A methionine on a strand of the target, an acyl-ACP thioesterase domain-containing protein from Limosilactobacillus, offered the starting antibody Fv both a greasy side chain and a backbone to hydrogen-bond with. All structures and binding effects here are model predictions, and experiments might show something different.

Target sequence: MKFREKIITAYQAPKVKRVPRGRRPKPIAADVLLTEKRYHVRYFDLDANRHVNNARYFDWLLDPLGEQFLTTHQLKSFSIQYHQEVRADHDITSEFTMADPHTSLHQIKSNGKLCTKAKFSWLG

Starting Fv: VH: QVQLVQSGSEVKKPGASVTVSCKASGYIFTNSNIHWVRQAPGQGLEWIGWINLGDGDTNYGQKFEDRVSMTRETSISTAYMELRSLRSDDTAVYYCLTRQIKGGNLFAYWGQGTLVTVSS VL: DIQMTQSPSTLSASVGDRVTITCRASQTINNALAWYQQKPGKAPNILIYKASSLENGVPARFSGGGSGTEFTLTISGLQPDDFATYYCQQNYMFSQTFGQGTKVEIK

This is the structural model for those sequences.
């Protein structure tokens, strides 16, 4: 199964969607410098209800890790906490830090305001 | 202005433990980390670990995991580092350090250092 | 833990020289690198964060470059106050390791 398909399956959790909710992602300490990438929110990133497609959120959260990381690591588990909706025609910043070699902590911000926090656990 | 004030120097025998304190004053975010860094005489800086002042979460350097414990007392904004099973090569100046990001700018604050001498 | 390797270990230079110190990481750390200056008997002072962002109050002759695994600190027009030891530190991971240091000495 391709990496992206594993992510989508886990996020959209099957009916047996007994995917355990992990603990809420802990706040990233105020003094941690984060690696970041900027993205533009396009009209086509929205679903019919003008909400950002969940698959797009995963793309933004994970893309900053880079190809080498994503092709050499397997997603084990994740948790995502949504704070604010992202708007079309706005830019967002996706930021991450590694808590350890197997754990990444992520934030999505728009106009300096926190939109999403996430924690991903990795095998590899 | 943020200031970190550390406890005084210590002389210990091999096998003992030492605890160094670091009191923060001025404005510090409660979710900030206090890092511990040491420097043996004539040597470079060595990162030991950090503790989050808000939730007490810790992260230790691989070299120190088995011998270090970090705690904090939030009511007096003080972090503590205990190093156990001391050896002569633990003789060093121990620093605490915090960083803050304010208005997009980084600020780094260091304690004055605590000399720990381990001798038989 | 990510290993940080500095070169050279010692550098002799004269006032007015342009000097460059290199720091290499054992894996990619993107731009999550800081540079510190330490004078004998004193705690270090930060010079640069995010690889190239100059700390407030640091003279403009200091500059940082690089990304990924290779980074540089450059001093353009070395001054007497710049004879010190310099350390890089990664903060890509919570385990925030230092390079071994580079001593800049008067020639």
């Amino acid at each position: 199964m391709k990496f992206r398909e594993k992510i989508i399956t886990a996020y959209q959790a099957p009916k047996v969607k007994r995917v355990p909710r992990g603990r809420r992602p802990k706040p990233i300490a105020a003094d941690v410098l984060l690696t970041e990438k900027r993205y533009h929110v396009r009209y086509f990133d929205l679903d019919a209800n003008r909400h950002v497609n969940n698959a797009r959120y995963f793309d933004w959260l994970l893309d900053p890790l880079g190809e080498q990381f994503l092709t050499t690591h397997q997603l084990k588990s994740f948790s995502i906490q949504y704070h604010q909706e992202v708007r079309a025609d706005h830019d967002i910043t996706s930021e991450f830090t590694m808590a350890d070699p197997h754990t990444s902590l992520h934030q999505i911000k728009s106009n300096g305001k926190l939109c999403t926090k996430a924690k991903f656990s990795w095998l590899g | 202005q943020v200031q970190l004030v550390q406890s005084g120097s210590e002389v210990k025998k091999p096998g003992a433990s030492v605890t160094v304190s670091c009191k923060a004053s001025g404005y510090i975010f409660t979710n900030s980390n206090i890092h511990w860094v040491r420097q043996a005489p004539g040597q470079g800086l060595e990162w030991i670990g950090w503790i989050n002042l808000g939730d007490g979460d810790t992260n230790y350097g691989q070299k120190f995991e088995d011998r270090v414990s970090m705690t904090r007392e939030t009511s007096i904004s003080t972090a503590y580092m205990e190093l156990r099973s001391l050896r002569s090569d633990d003789t060093a100046v121990y620093y605490c350090l915090t960083r803050q990001i304010k208005g997009g700018n980084l600020f780094a604050y260091w304690g004055q250092g605590t000399l720990v001498t381990v001798s038989s | 833990d990510i290993q940080m390797t500095q070169s050279p270990s010692t550098l002799s230079a004269s006032v007015g020289d342009r000097v460059t110190i290199t720091c290499r990481a054992s894996q990619t750390i993107n731009n999550a690198l800081a540079w510190y200056q330490q004078k004998p008997g004193k705690a270090p002072n930060i010079l640069i964060y995010k690889a190239s962002s100059l700390e407030n109050g640091v003279p403009a002759r200091f500059s940082g470059g690089g990304s990924g695994t290779e980074f540089t600190l450059t001093i353009s027009g070395l001054q007497p106050d710049d004879f010190a030891t310099y350390y890089c530190q990664q903060n890509y991971m919570f385990s925030q390791t230092f390079g071994q240091g580079t001593k800049v000495e008067i020639k």

Numbering is sequential along each chain. Light-chain Tyr92 and Phe94 bonded to the backbone of that methionine, target Met98. Both antibody chains packed on Leu33 in a target loop, and heavy-chain Asp57 formed a salt bridge with target Lys26. This design was the first baseline.

## Variant 1

Heavy-chain R99K with light-chain N30D was computed to be unfavorable. Lys99 only grazed target Asp31, as the arginine had, and Asp30 kept the asparagine's packing on target Thr35. These contacts did not explain the decline.

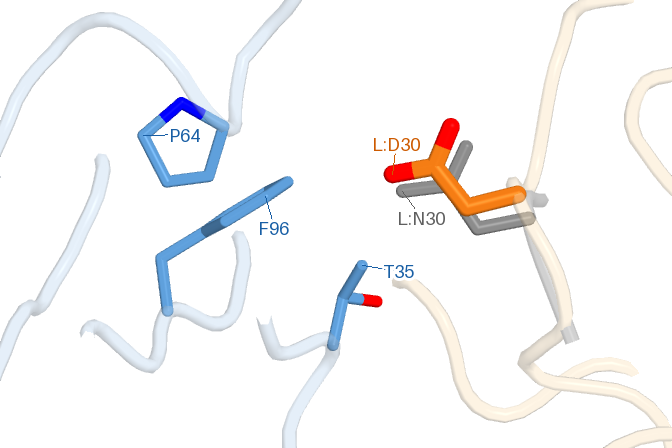
Light-chain N30D near target Thr35, Pro64 and Phe96, with the old side chain gray, the new one orange and the target's residues blue. Dashes in these pictures mark polar contacts in a single prediction; the description keeps to bonds found in a majority of the models.

## Variant 2

Heavy-chain S32R and N33K, both in CDR-H1, were together computed to be unfavorable. Where the old residues had hardly reached the target loop, Arg32 packed on its Asp31, and Lys33 met Ala29 and made a backbone hydrogen bond to Asp31. Neither new charge formed a salt bridge, and heavy-chain Phe29 left target Ala30.

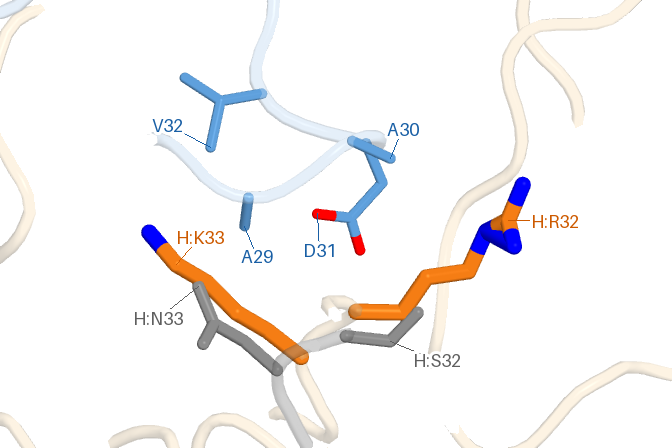
Heavy-chain S32R and N33K beside target Ala29, Ala30, Asp31 and Val32.

## Variant 3

Combining heavy-chain N33P and D57N was computed to be strongly unfavorable. No reliable pose emerged. Proline may have distorted CDR-H1, while asparagine lacked the charge that had paired with target Lys26.

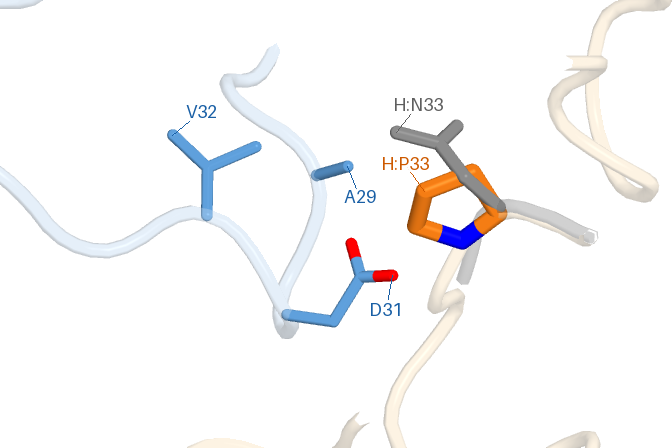
Heavy-chain N33P, overlaid on the baseline pose, near target Ala29, Asp31 and Val32.

## Variant 4

For heavy-chain N52W with light-chain F94V, the computed effect was very unfavorable. The model could not place the antibody with confidence. Tryptophan added bulk near target Ala29, and valine may have been too short to replace the phenylalanine's packing on target Thr97, Ala99 and Leu105.

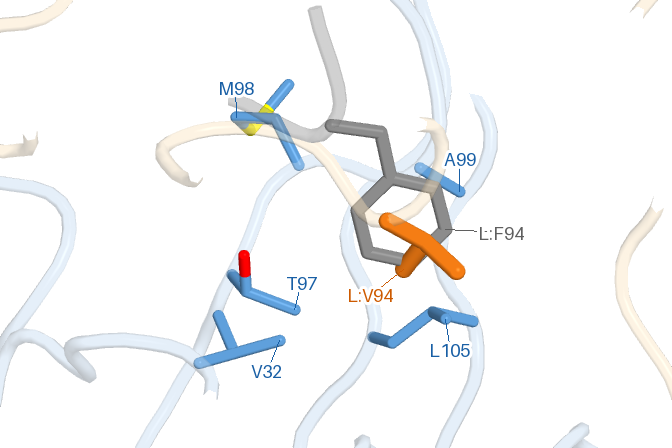
Light-chain F94V with target Val32, Thr97, Met98, Ala99 and Leu105.

## Variant 5

Heavy-chain S32N with light-chain S95R was computed to be favorable. Asn32, like the serine, only brushed target Ala30 and Asp31, and CDR-L3 position 95 had no stable contact either way. Heavy-chain Asn31 gained packing on target Ala29, so the benefit may have been indirect. Both mutations entered the baseline.

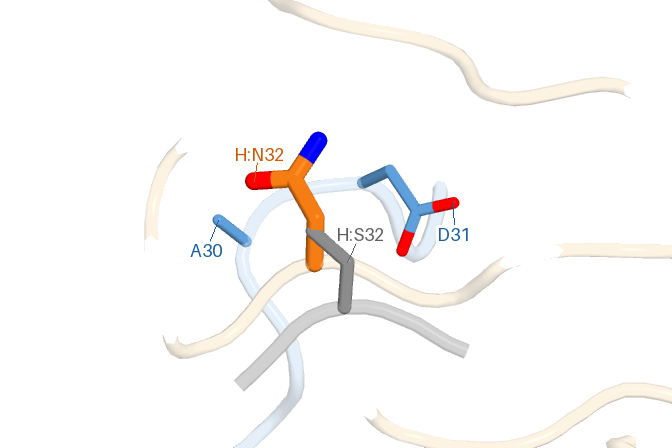
Heavy-chain S32N beside target Ala30 and Asp31.

## Variant 6

Light-chain A32L and F94L were computed to be favorable as a pair. In CDR-L1, alanine had scarcely reached target Thr35, whereas Leu32 packed on target Leu33, Leu34 and Thr35, plausibly filling spare room. Leu94 kept the backbone bond to target Met98, giving up Leu105 but meeting Val32 and Thr97. Light-chain Asn30 also gained a hydrogen bond to target Thr35. Both leucines were carried forward.

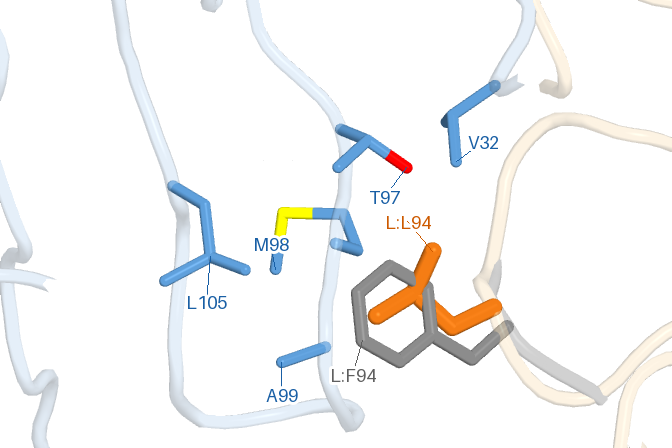
Light-chain F94L among target Val32, Thr97, Met98, Ala99 and Leu105.

## Variant 7

Light-chain L32F with Y49H was computed to be markedly unfavorable. The old leucine and framework tyrosine had both packed on target Leu33, and the variant had no dependable pose. A rigid ring at 32 may have crowded the loop, or the smaller histidine may have covered it poorly.

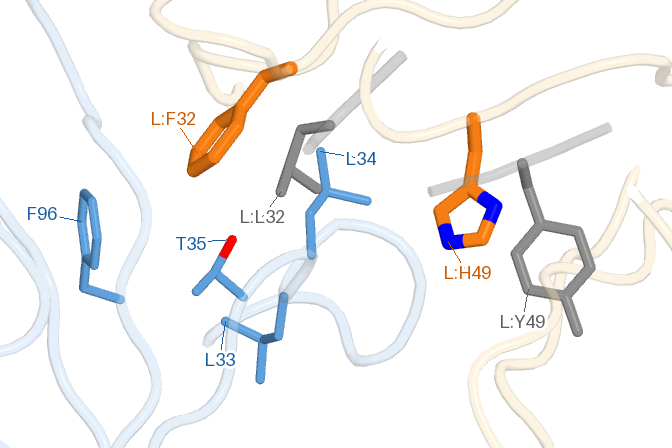
Light-chain L32F and Y49H near target Leu33, Leu34, Thr35 and Phe96.

## Variant 8

The computed result for heavy-chain N32R with light-chain L32Y was strongly unfavorable. Tyr32 kept the leucine's packing partners and added hydrogen bonds to target Leu34 and Thr35. However, light-chain Asn30 lost its bond to target Thr35, and light-chain Lys50 its salt bridge to target Glu36, suggesting that the ring displaced its neighbors. Arg32 only skimmed target Asp31, on which the asparagine had by then packed.

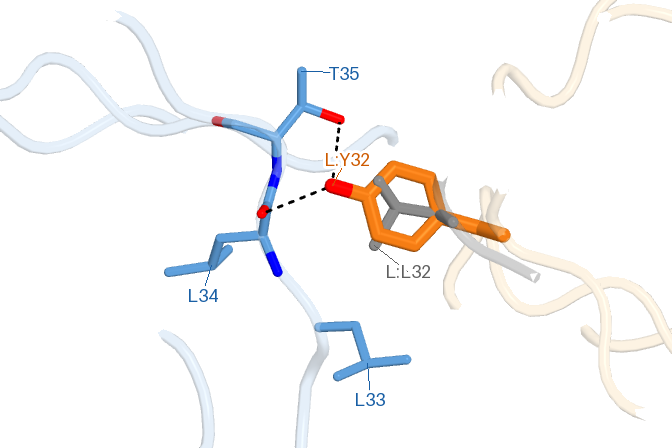
Light-chain L32Y against target Leu33, Leu34 and Thr35.

## Variant 9

Light-chain K50W plus M93T was computed to be highly unfavorable. In CDR-L2, Trp50 traded the salt bridge with target Glu36 for packing on target Leu33. The short Thr93 still touched target Met98 but no longer reached Pro101. Either loss could have mattered.

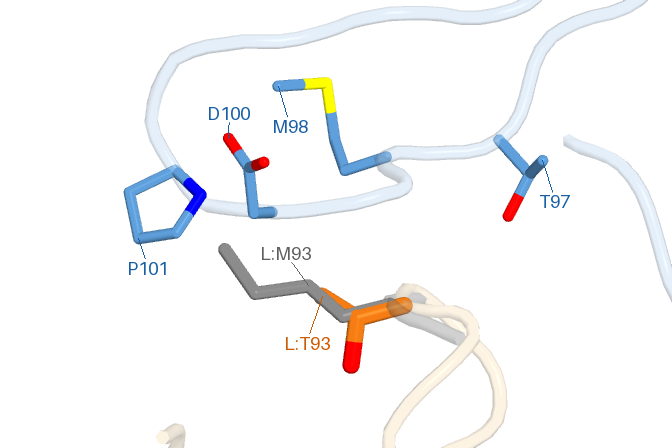
Light-chain M93T near target Thr97, Met98, Asp100 and Pro101.

## Variant 10

Heavy-chain N32R with N33L was computed to be favorable. Arg32 replaced simple packing on target Asp31 with a salt bridge and also packed on target Ala30. Leu33 gave up a backbone bond to target Asp31 and settled against Ala29, while heavy-chain Ile101 gained a backbone bond to that aspartate. Target Lys26 switched from heavy-chain Asp57 to Asp55.

Arginine here had made no salt bridge in variants 2 and 8, so its value probably depended on its surroundings, perhaps the adjacent leucine. Both mutations joined the baseline.

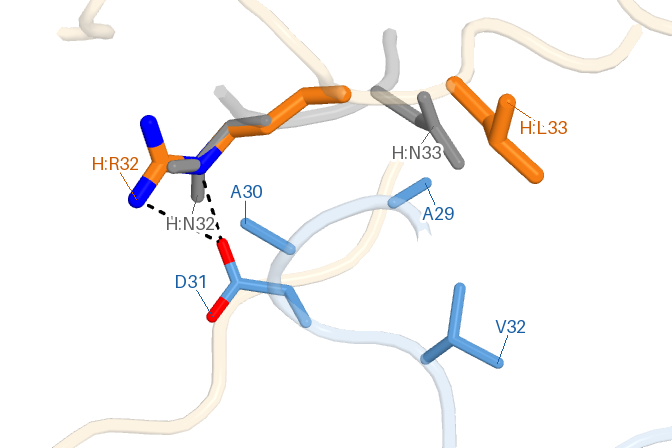
Heavy-chain N32R and N33L beside target Ala29, Ala30, Asp31 and Val32.

## Variant 11

Together, light-chain L32D and L94W were computed to be very unfavorable. Asp32 hydrogen-bonded to target Thr35 but lost the leucine's packing, placing a charge beside a greasy patch. Trp94 kept the backbone bond to target Met98, bonded to Thr97 and exchanged Val32 for Leu105. The heavy-chain salt bridges to target Asp31 and Lys26 both disappeared, suggesting a shifted pose.

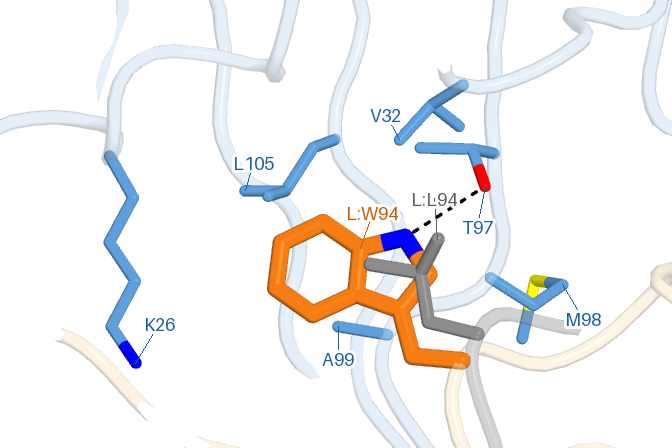
Light-chain L94W with target Lys26, Val32, Thr97, Met98, Ala99 and Leu105.

## Variant 12

In CDR-H2, heavy-chain N52G with D57Y was computed to be unfavorable. Glycine lost a marginal contact with target Ala29, while Tyr57 packed on target Lys26, which the aspartate now only brushed. Heavy-chain Arg32 lost its hold on target Ala30 and Asp31, which may have outweighed that gain.

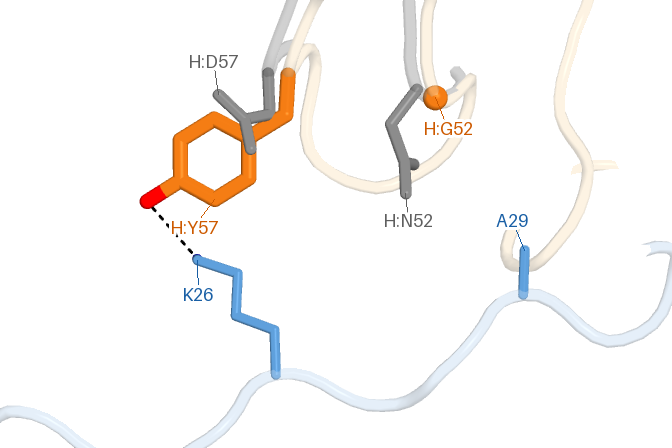
Heavy-chain N52G and D57Y near target Lys26 and Ala29.

## Variant 13

Heavy-chain L53P and Q100E gave a computed effect that was unfavorable. Position 53 had no stable target contact before or after, and Glu100 in CDR-H3 stayed at the fringe of target Asp31. Like charges may have repelled, or proline may have reshaped CDR-H2. Heavy-chain Asn31 lost its bonds to the backbone of target Ile28 and Ala30.

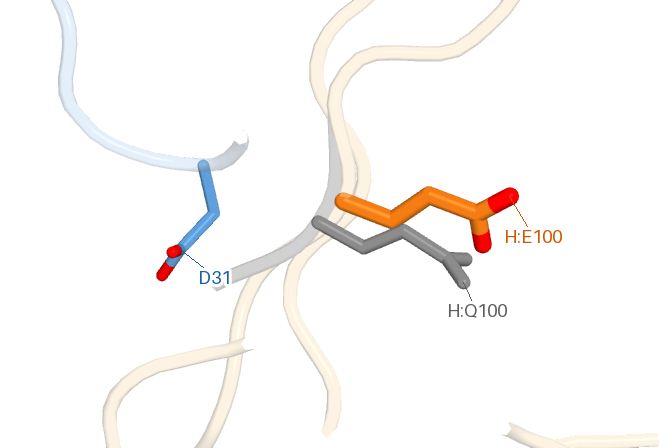
Heavy-chain Q100E near target Asp31.

## Variant 14

Heavy-chain N52S paired with light-chain L32I was computed to be unfavorable. Serine lost the faint contact with target Ala29. Isoleucine, which branches nearer the backbone than leucine, packed on target Leu33 and Thr35 instead of Leu34 and Thr35. The salt bridge from heavy-chain Arg32 to target Asp31 was lost, a possible cause.

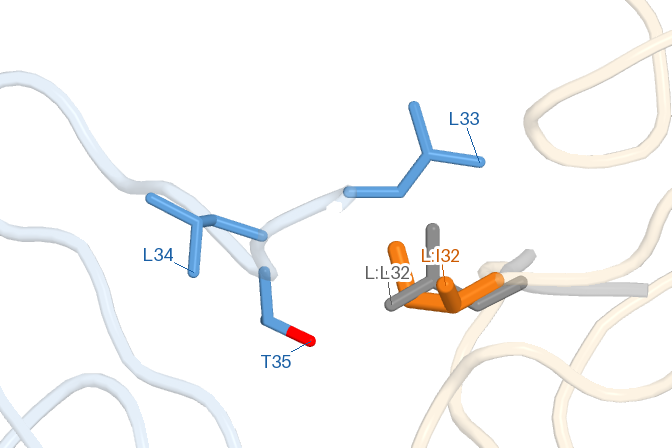
Light-chain L32I against target Leu33, Leu34 and Thr35.

## Variant 15

With heavy-chain L33V and light-chain K50Y, the change was computed to be unfavorable. Tyr50 packed on target Leu33, as the lysine did in this baseline. The shorter Val33 left target Ala29 and made a backbone bond to target Asp31, while heavy-chain Arg32 lost its salt bridge. This fitted the idea that leucine helped position the arginine.

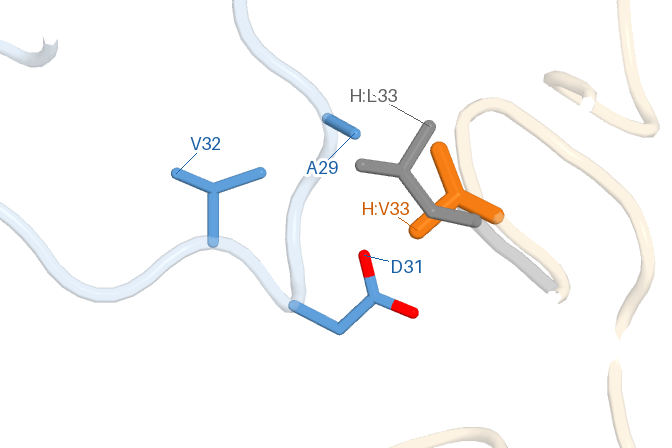
Heavy-chain L33V near target Ala29, Asp31 and Val32.

## Variant 16

Light-chain N91W with M93Y, both in CDR-L3, was computed to be strongly unfavorable. Trp91 still packed on target Leu33, and Tyr93 on target Met98, Asp100 and Pro101. The rings found no new partners and may have strained the fit, but the contacts did not account for so large a decline.

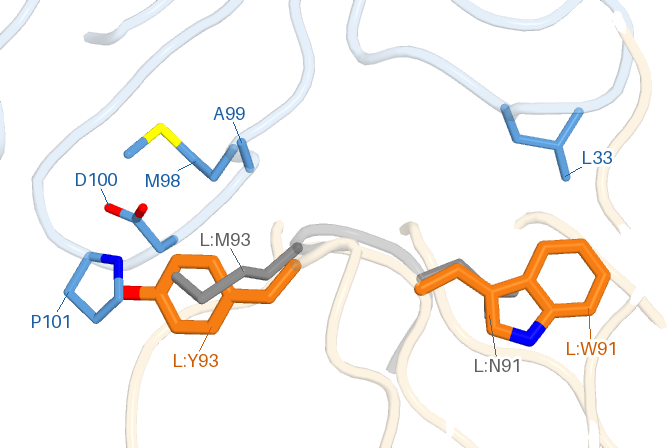
Light-chain N91W and M93Y with target Leu33, Met98, Ala99, Asp100 and Pro101.

## What the predictions favored

Variant 10 was the best design, computed to be much more favorable than the start, with a confidently modelled interface. Relative to the start it carried heavy-chain S32R and N33L, and light-chain A32L, F94L and S95R.

Final Fv: VH: QVQLVQSGSEVKKPGASVTVSCKASGYIFTNRLIHWVRQAPGQGLEWIGWINLGDGDTNYGQKFEDRVSMTRETSISTAYMELRSLRSDDTAVYYCLTRQIKGGNLFAYWGQGTLVTVSS VL: DIQMTQSPSTLSASVGDRVTITCRASQTINNLLAWYQQKPGKAPNILIYKASSLENGVPARFSGGGSGTEFTLTISGLQPDDFATYYCQQNYMLRQTFGQGTKVEIK

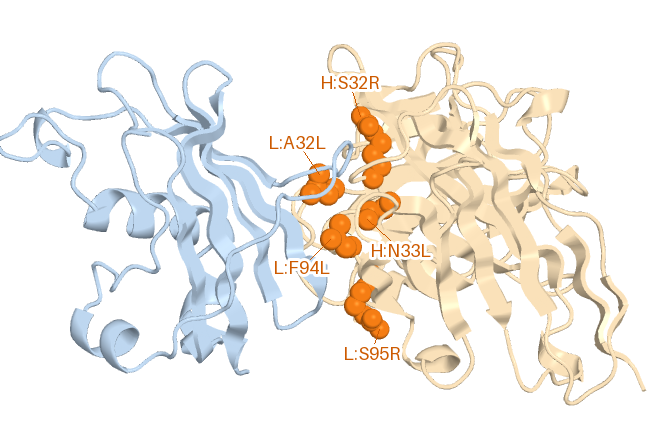
The final complex, with the target pale blue, the antibody pale orange and the side chains that differ from the start as orange spheres.

Every variant changed two residues, so individual preferences remained inferences. Along the target strand, the predictions favored backbone pairing with Met98 through light-chain Tyr92 and Leu94, with flexible light-chain Met93 lying over target Met98 and Pro101 and Arg95 against target Asp100. The target stretch from Leu33 to Thr35 suited medium-sized hydrophobic side chains, light-chain Leu32 and heavy-chain Leu106, with a hydrogen bond from light-chain Asn30. Earlier in that loop, the preferred arrangement was heavy-chain Arg32 pairing with target Asp31, heavy-chain Leu33 covering target Ala29, and a CDR-H2 aspartate meeting target Lys26.

The predictions disfavored variants with new aromatic rings at light-chain 32, 50, 91, 93 or 94, an acid at light-chain 32 or heavy-chain 100, or proline at heavy-chain 33 or 53. Once the salt bridge to target Asp31 had formed, every variant that broke it was computed to be unfavorable, whatever contacts it added.